Target, Transposase IS4-like domain-containing protein from Methanomicrobia: MKGLKIEQGMIQDATFVYAEPGHCKKDTPRGDQAKTRRDKDGKIMSKNGKMHYGYKLHTIMDTTHDLIRRIETTTANVHDSQVDLSEKGEVVYRDRGYQGAKCKGYSATMKRGARGHPIGIRDKLRNLRISRKRSKGERPYAVIKNVFHAGLVKVTTLQRVRVKNMLAAFCYNIYQVKTIQNRV

Starting minibinder: MKMEFNPEAMEGLSKLTLRARESPEENGVYILDYEDPNDPDNPIMRFEVDSKEDLEEIKAQAERVLNQ

Here is the predicted structure of the unmutated complex.
Amino acid sequence: MKGLKIEQGMIQDATFVYAEPGHCKKDTPRGDQAKTRRDKDGKIMSKNGKMHYGYKLHTIMDTTHDLIRRIETTTANVHDSQVDLSEKGEVVYRDRGYQGAKCKGYSATMKRGARGHPIGIRDKLRNLRISRKRSKGERPYAVIKNVFHAGLVKVTTLQRVRVKNMLAAFCYNIYQVKTIQNRV
Amino acid sequence: MKMEFNPEAMEGLSKLTLRARESPEENGVYILDYEDPNDPDNPIMRFEVDSKEDLEEIKAQAERVLNQ
């Protein structure tokens, strides 16, 4: 059997980037000079009965250095499974929401039970291992939202959100490189 | 606009700097590199944008992170 080099695991995930909807004054419409709308391109998705307006930041992060390698920005209504940030040769850890998603790399996606067929103990243990690998995948989002305050955008277009998301990822990577350099 | 990352350039790091410039190959494209000044051809991370204003905003925020 040919030995495959599995040097690097990757974590793919996404986070919501909330936007302010445009203001709709109830009293009168303004003519073509109405410039109070804050955002024109955001979309709505429903999760757990709650509506979320805005966008998603999709990231793939390496587990070796905890650095964001690639990103994609979509409107919020694009399901996470429609975005493949993997490349050939990568092992990619994903949550259950990616079940059945395309993957250019090797998919390590957590399994969800089917109708009348709950997952067995082997799959439960596999899910646990994947979950532990993915546990550090929240760090980039926490830094982006809490240190750089980029979890809510006030821009009005998808293109501007793409710029802001790239900036956030770039700044996170600088922050993480400093963290690596400061390790004793 | 894209971001590229070179993890192999992480070995031996001691001092990294930000360098902003216009692309020599593509008019209207601006480049921000996070690099070892002794090895500028292999930046650890490169950010490309098509707006000078966006480049300056990104550089300023990145410098704030570096100076924390």

All structures and outcomes described here are computed predictions, and none comes from an experiment.

## Variant 1

Q: The binder's terminal Met1 rests against target Arg162, Val163 and Met166, its strand residue Tyr34 against Ile174 and Val177, and its helix residue Gln61 against Leu167. What does M1I+Y34I+Q61L do?

A: Predicted affinity decreases, so the starting sequence remains the working design. The variant cannot be placed reliably on the target, and no single replacement can be blamed.

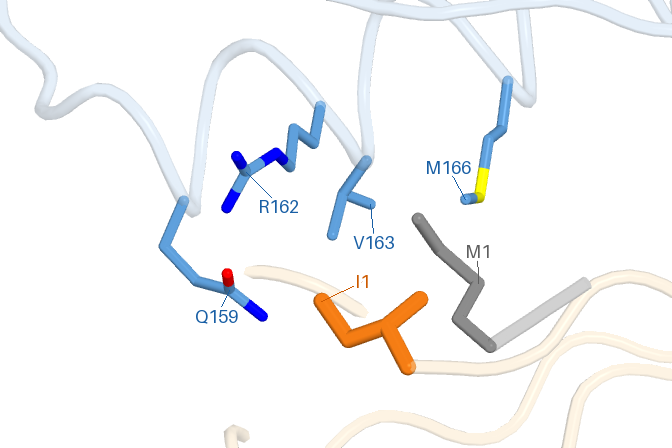
M1I near target Arg162, Val163 and Met166, with the old side chain gray, the new one orange and target residues blue. Only one of the repeated predictions is pictured each time, with dashes for its possible hydrogen bonds; the text counts only contacts that most of the models share.

## Variant 2

Q: Phe5, in the binder's first strand, lies against target Leu67 and Arg69. How does F5V fare?

A: It is predicted to bind far more tightly and is carried forward. Val5 keeps only the Arg69 contact, while binder Pro7 gains target His65. A smaller side chain that suits strands may let this segment settle closer.

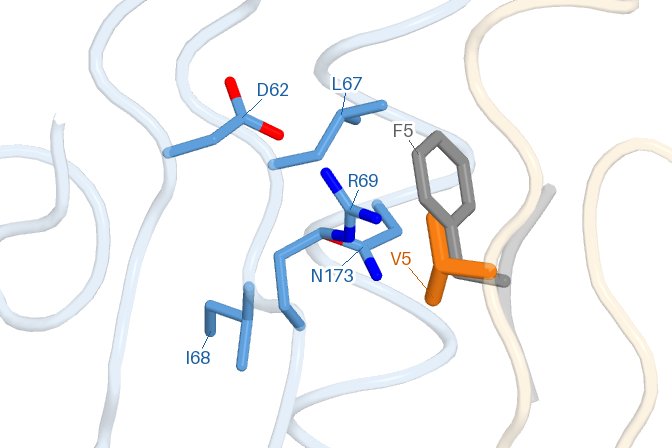
F5V beside target Leu67, Ile68 and Arg69.

## Variant 3

Q: In a binder loop, Pro7 meets target His65 and Arg69, and Met10 meets His65, Val177 and Ile180. Binder Tyr34 covers target Ile174 and Val177. What follows from P7F+M10S+Y34D?

A: The calculation strongly disfavors it. No dependable binding position emerges. Polar groups facing a hydrophobic surface could be responsible, as could losing the rigid proline.

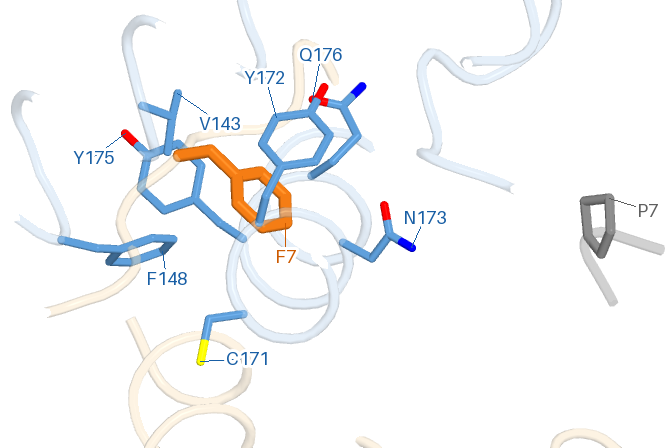
P7F, with the variant laid onto the earlier design's pose, and target residues including Phe148, Cys171 and Tyr175.

## Variant 4

Q: Ala62, in the binder's helix, touches target Phe170. What happens when A62G removes its methyl group?

A: The replacement is predicted to be tolerated, without benefit, and Ala62 stays. Gly62 grazes target Cys171 and Ile174. Binder Leu18 reaches Ile174 and Val5 gains a backbone hydrogen bond to Arg69, while Met1 loses Arg162. These changes may cancel out.

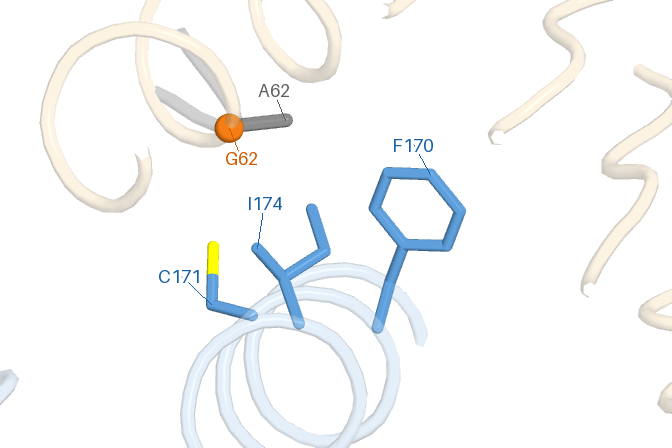
A62G beside target Phe170, Cys171 and Ile174.

## Variant 5

Q: Leu18, in the binder's second strand, also contacts target Phe170. How does L18A compare?

A: It is inferior by the score. Ala18 has no lasting contact with the target, and binder Tyr34 trades target Val177 for Phe170, among other shifts. The short side chain probably leaves a gap that its neighbors fill poorly.

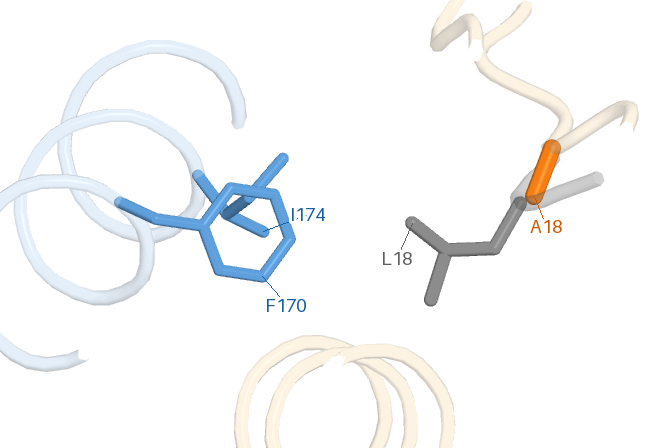
L18A with target Phe170 and Ile174.

## Variant 6

Q: The binder's loop residue Leu13 leans on target Gln181. What is the effect of L13K?

A: Predicted affinity increases, and Lys13 joins Val5 in the working design. The Gln181 contact becomes a backbone hydrogen bond. A polar residue may suit this edge better, though no salt bridge appears for the new charge.

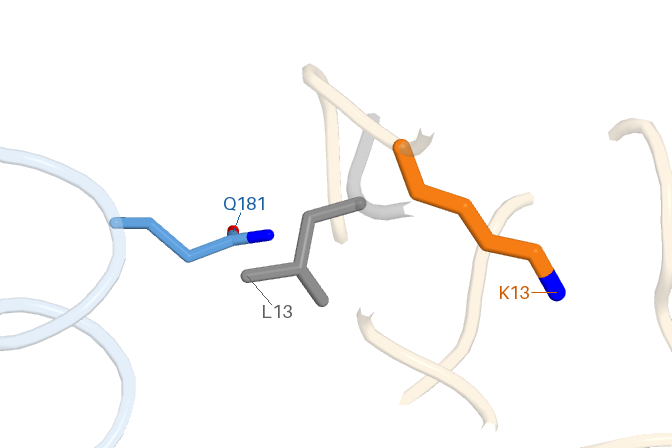
L13K beside target Gln181.

## Variant 7

Q: Lys2, in the binder's first strand, only brushes target Met166. Does K2R matter?

A: Predicted affinity is about the same, and Lys2 stays. Arg2 preserves the charge and makes no persistent target contact, suggesting that this side chain contributes little.

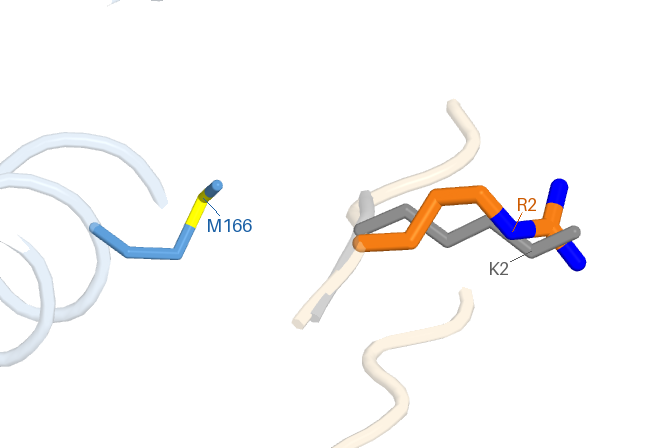
K2R near target Met166.

## Variant 8

Q: With Lys13 in place, binder Ala62 still touches target Phe170. What does A62G do here?

A: The calculation again has no preference, and the working design stands. Gly62 skims target Cys171 and Ile174, while binder Leu18 gains Ile174, perhaps compensating for the missing methyl group.

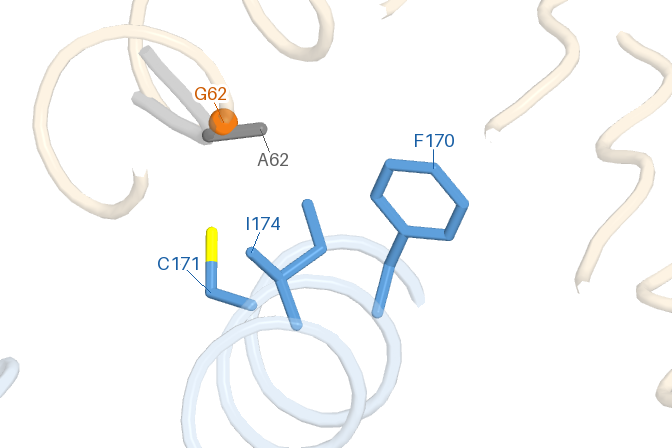
A62G with target Phe170, Cys171 and Ile174.

## Variant 9

Q: The binder's strand residue Met3 contacts target Ile68, Met166 and Phe170, and its Pro7 contacts His65, Leu67 and Arg69. Its helix residue Asp54 forms a salt bridge with Arg160 and touches Val163. What comes of M3D+P7D+D54L?

A: The variant is predicted to bind far more weakly. The binder shifts, with Asp3 pairing its backbone with target Arg69 and forming salt bridges to Arg69 and Arg70. Asp7 also bridges to Arg69, and Leu54 hardly reaches Val163. Binder Met1 loses Val163 and Met166, and Glu57 loses its bridge to target Lys164. The new charge pairs apparently cannot repay the lost packing and earlier bridges.

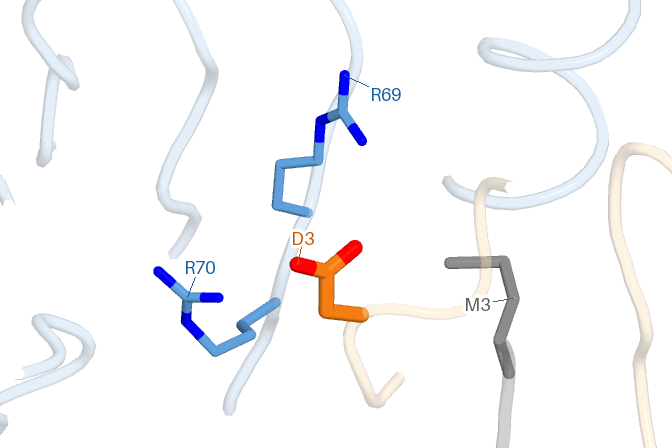
M3D by target Arg69 and Arg70, with the old binder laid onto the new pose.

## Variant 10

Q: Phe47, in the binder's fourth strand, meets target Met166 and Phe170. In its helix, Asp54 pairs with Arg160 and touches Val163, while Glu57 pairs with Arg160 and Lys164 and touches Leu167. How does F47M+D54A+E57F fare?

A: It is level by the score and is not kept. Met47 retains both contacts, Ala54 has no steady partner, and Phe57 holds only Leu167. The salt bridges may be dispensable, or offset by packing such as binder Ile44's new contact with target Val177.

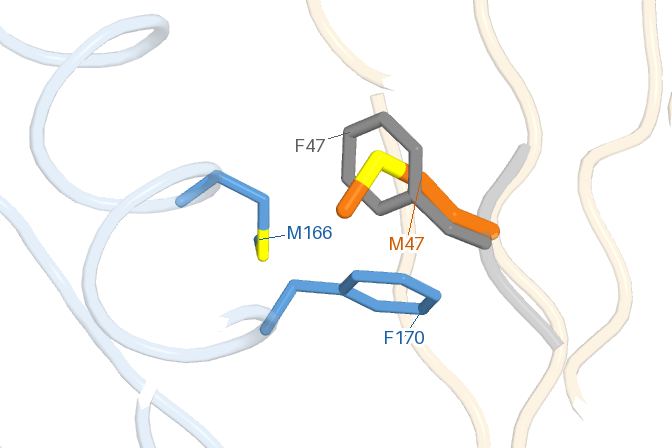
F47M beside target Met166 and Phe170.

## Variant 11

Q: Binder Met3, Phe47 and Ala62 all touch target Phe170. The first two also meet Met166, and Met3 reaches Ile68. What does M3F+F47A+A62G do?

A: The combination is predicted to be advantageous, and all three replacements are carried forward. Phe3 adds target Arg69 and Ala169, Ala47 keeps both partners, and Gly62 lightly touches Cys171 and Ile174. Binder Leu18 gains Ile174 as Met45 loses it, and Ile58 gains Met166. Redistributing bulk may improve the fit around Phe170, but no replacement can take the credit alone.

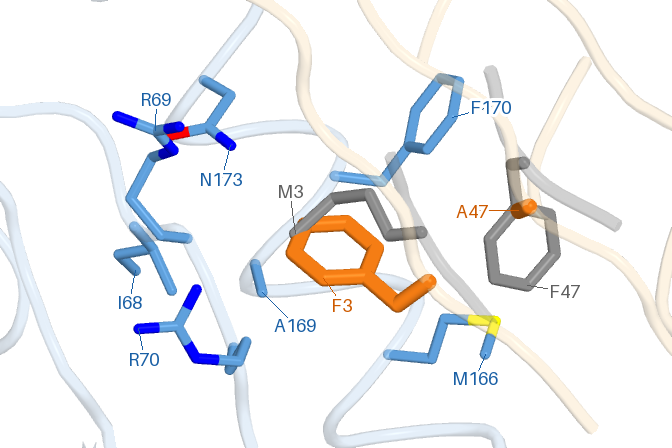
M3F+F47A with target Ile68, Arg69, Met166, Ala169 and Phe170.

## Variant 12

Q: The binder's loop residue Met10 lies against target His65, Val177 and Ile180. What about M10H?

A: It is neither favored nor disfavored by the calculation, so Met10 remains. His10 keeps only Ile180, which suggests that the other contacts add little.

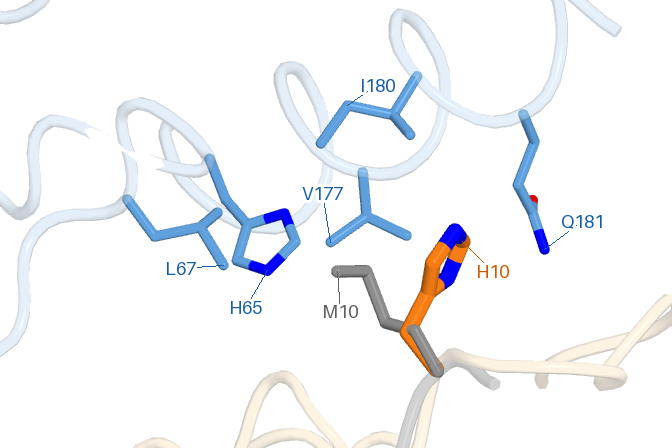
M10H near target His65, Val177 and Ile180.

## Variant 13

Q: Tyr34, in the binder's third strand, covers target Ile174 and Val177. What happens with Y34Q?

A: Predicted affinity decreases sharply. Gln34 makes only glancing contact with target Phe170, Ile174 and Val177, and losses elsewhere include binder Lys13's hydrogen bond. A flexible amide probably cannot cover this hydrophobic patch as a broad ring does, consistent with the earlier variants containing Ile34 or Asp34.

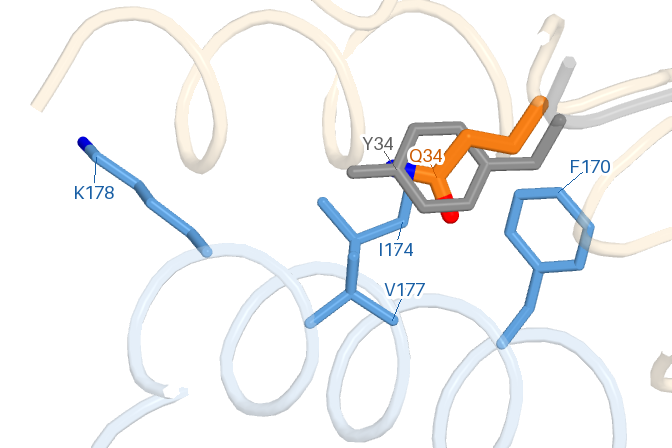
Y34Q beside target Phe170, Ile174 and Val177.

## Variant 14

Q: Binder Met1 rests against target Arg162, Val163 and Met166. How does M1H compare?

A: Predicted affinity hardly moves, and Met1 stays. His1 retains only Met166, which binder Val49 now also touches, possibly making up the difference.

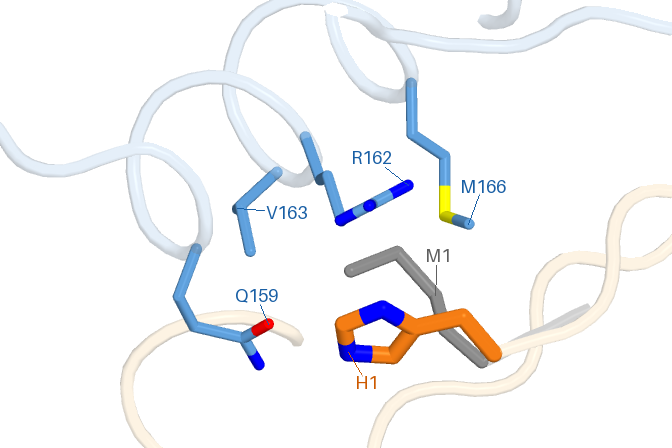
M1H near target Arg162, Val163 and Met166.

## Variant 15

Q: Leu32, in the binder's third strand, sits against target Phe170. What is the effect of L32E?

A: It is predicted to be severely damaging. The binder has no reliable placement, so the reason is uncertain, but burying a carboxylate against an aromatic ring is likely to be costly.

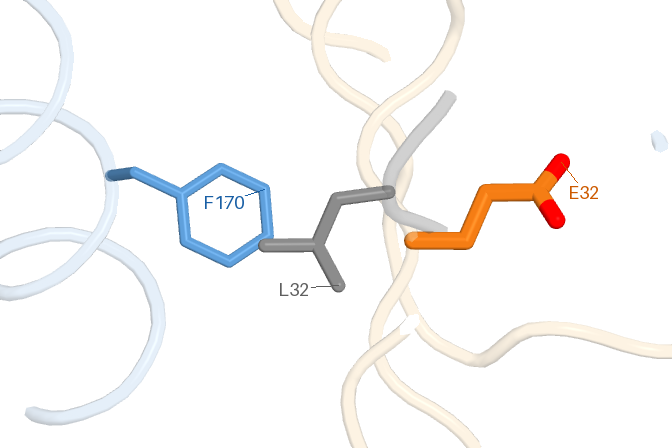
L32E with target Phe170.

## Variant 16

Q: Binder Phe3 spans target Ile68, Arg69, Met166, Ala169 and Phe170. The binder's helix residue Ile58 meets Met166, Leu167 and Phe170, and its terminal Gln68 has a backbone hydrogen bond to Lys178. What does F3M+I58V+Q68H do?

A: The set is predicted to be tolerated but is not adopted. Met3 loses target Ile68 and Arg69, Val58 loses Met166, and His68 only brushes Lys178. Both hydrophobic replacements still reach Phe170, which may be enough.

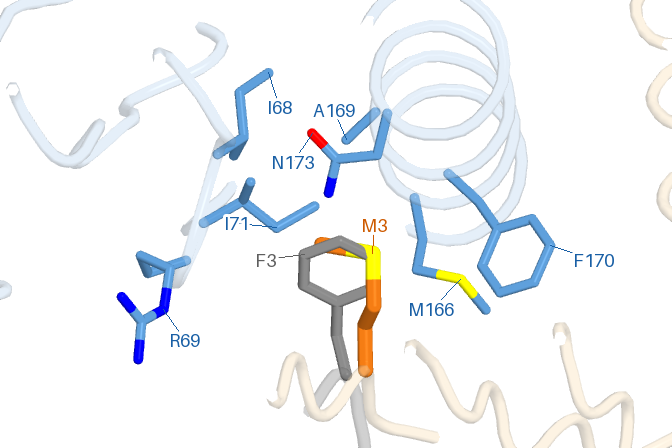
F3M among target Ile68, Arg69, Met166, Ala169 and Phe170.

## Variant 17

Q: Binder Met1 touches target Arg162, Val163 and Met166, Phe3 lies between the target's Ile68 and Phe170 segments, and Val5 meets Arg69. What follows from M1E+F3T+V5F?

A: This variant is far inferior by the score. Glu1 keeps only Met166, Thr3 scarcely reaches it, and Phe5 contacts Leu67 and Arg69. Lost hydrophobic packing and the return of the previously disfavored Phe5 may both contribute.

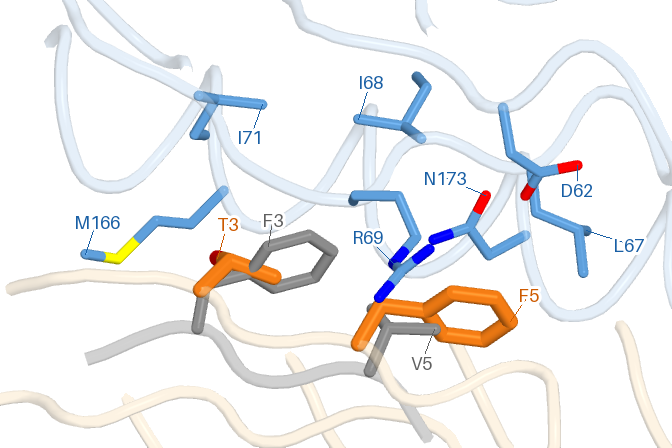
F3T+V5F with target Leu67, Ile68, Arg69 and Met166.

## Variant 18

Q: Binder Gln68 makes a backbone hydrogen bond to target Lys178. What does Q68H do alone?

A: Predicted affinity is essentially unchanged, and Gln68 stays. His68 makes the same bond, presumably because a backbone interaction depends little on the side chain.

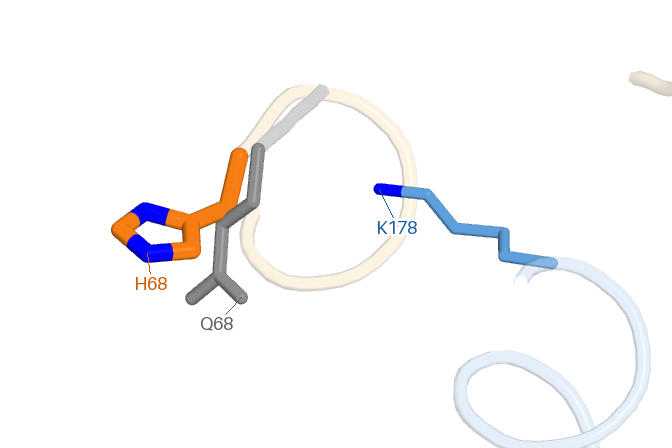
Q68H beside target Lys178.

## What the predictions favor

The best design is variant 11, which carries M3F+F5V+L13K+F47A+A62G. It has a confidently modelled interface and is predicted to bind far more tightly than the start.

Its sequence: MKFEVNPEAMEGKSKLTLRARESPEENGVYILDYEDPNDPDNPIMRAEVDSKEDLEEIKAQGERVLNQ

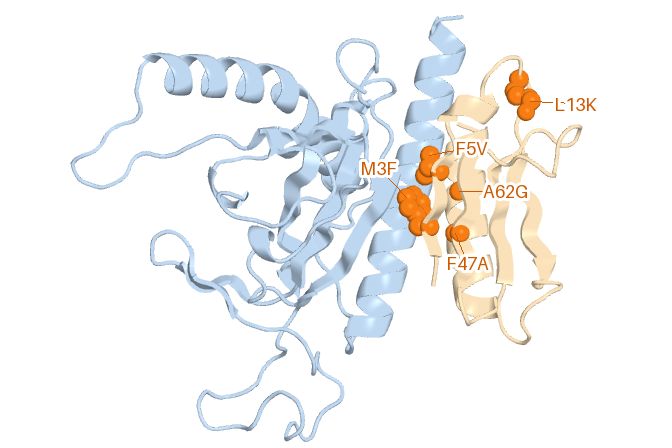
The whole final complex, with the target pale blue, the binder pale orange and side chains that differ from the start as orange spheres.

The predictions favor hydrophobic coverage of the target's helical surface at Met166, Phe170, Ile174 and Val177. Single replacements give the clearest support to binder Leu18 and Leu32 against Phe170, and to aromatic Tyr34 over Ile174 and Val177. At the edges, the binder does better with valine than phenylalanine at position 5, and with lysine than leucine at 13.

Phe3, Ala47 and Gly62 are favored as a group, although methionine also appears workable at position 3. Binder Val65, Leu66 and Gln68 hold target Lys178 through backbone hydrogen bonds, with the first two untested. Binder positions 1, 2, 10 and 68 each tolerate the single replacement tried.

The calculations argue against trimming Leu18 to alanine, putting an acidic residue at position 32 or giving up the ring at 34. Combinations with a short polar residue at position 3 also fare badly, even when they form new salt bridges.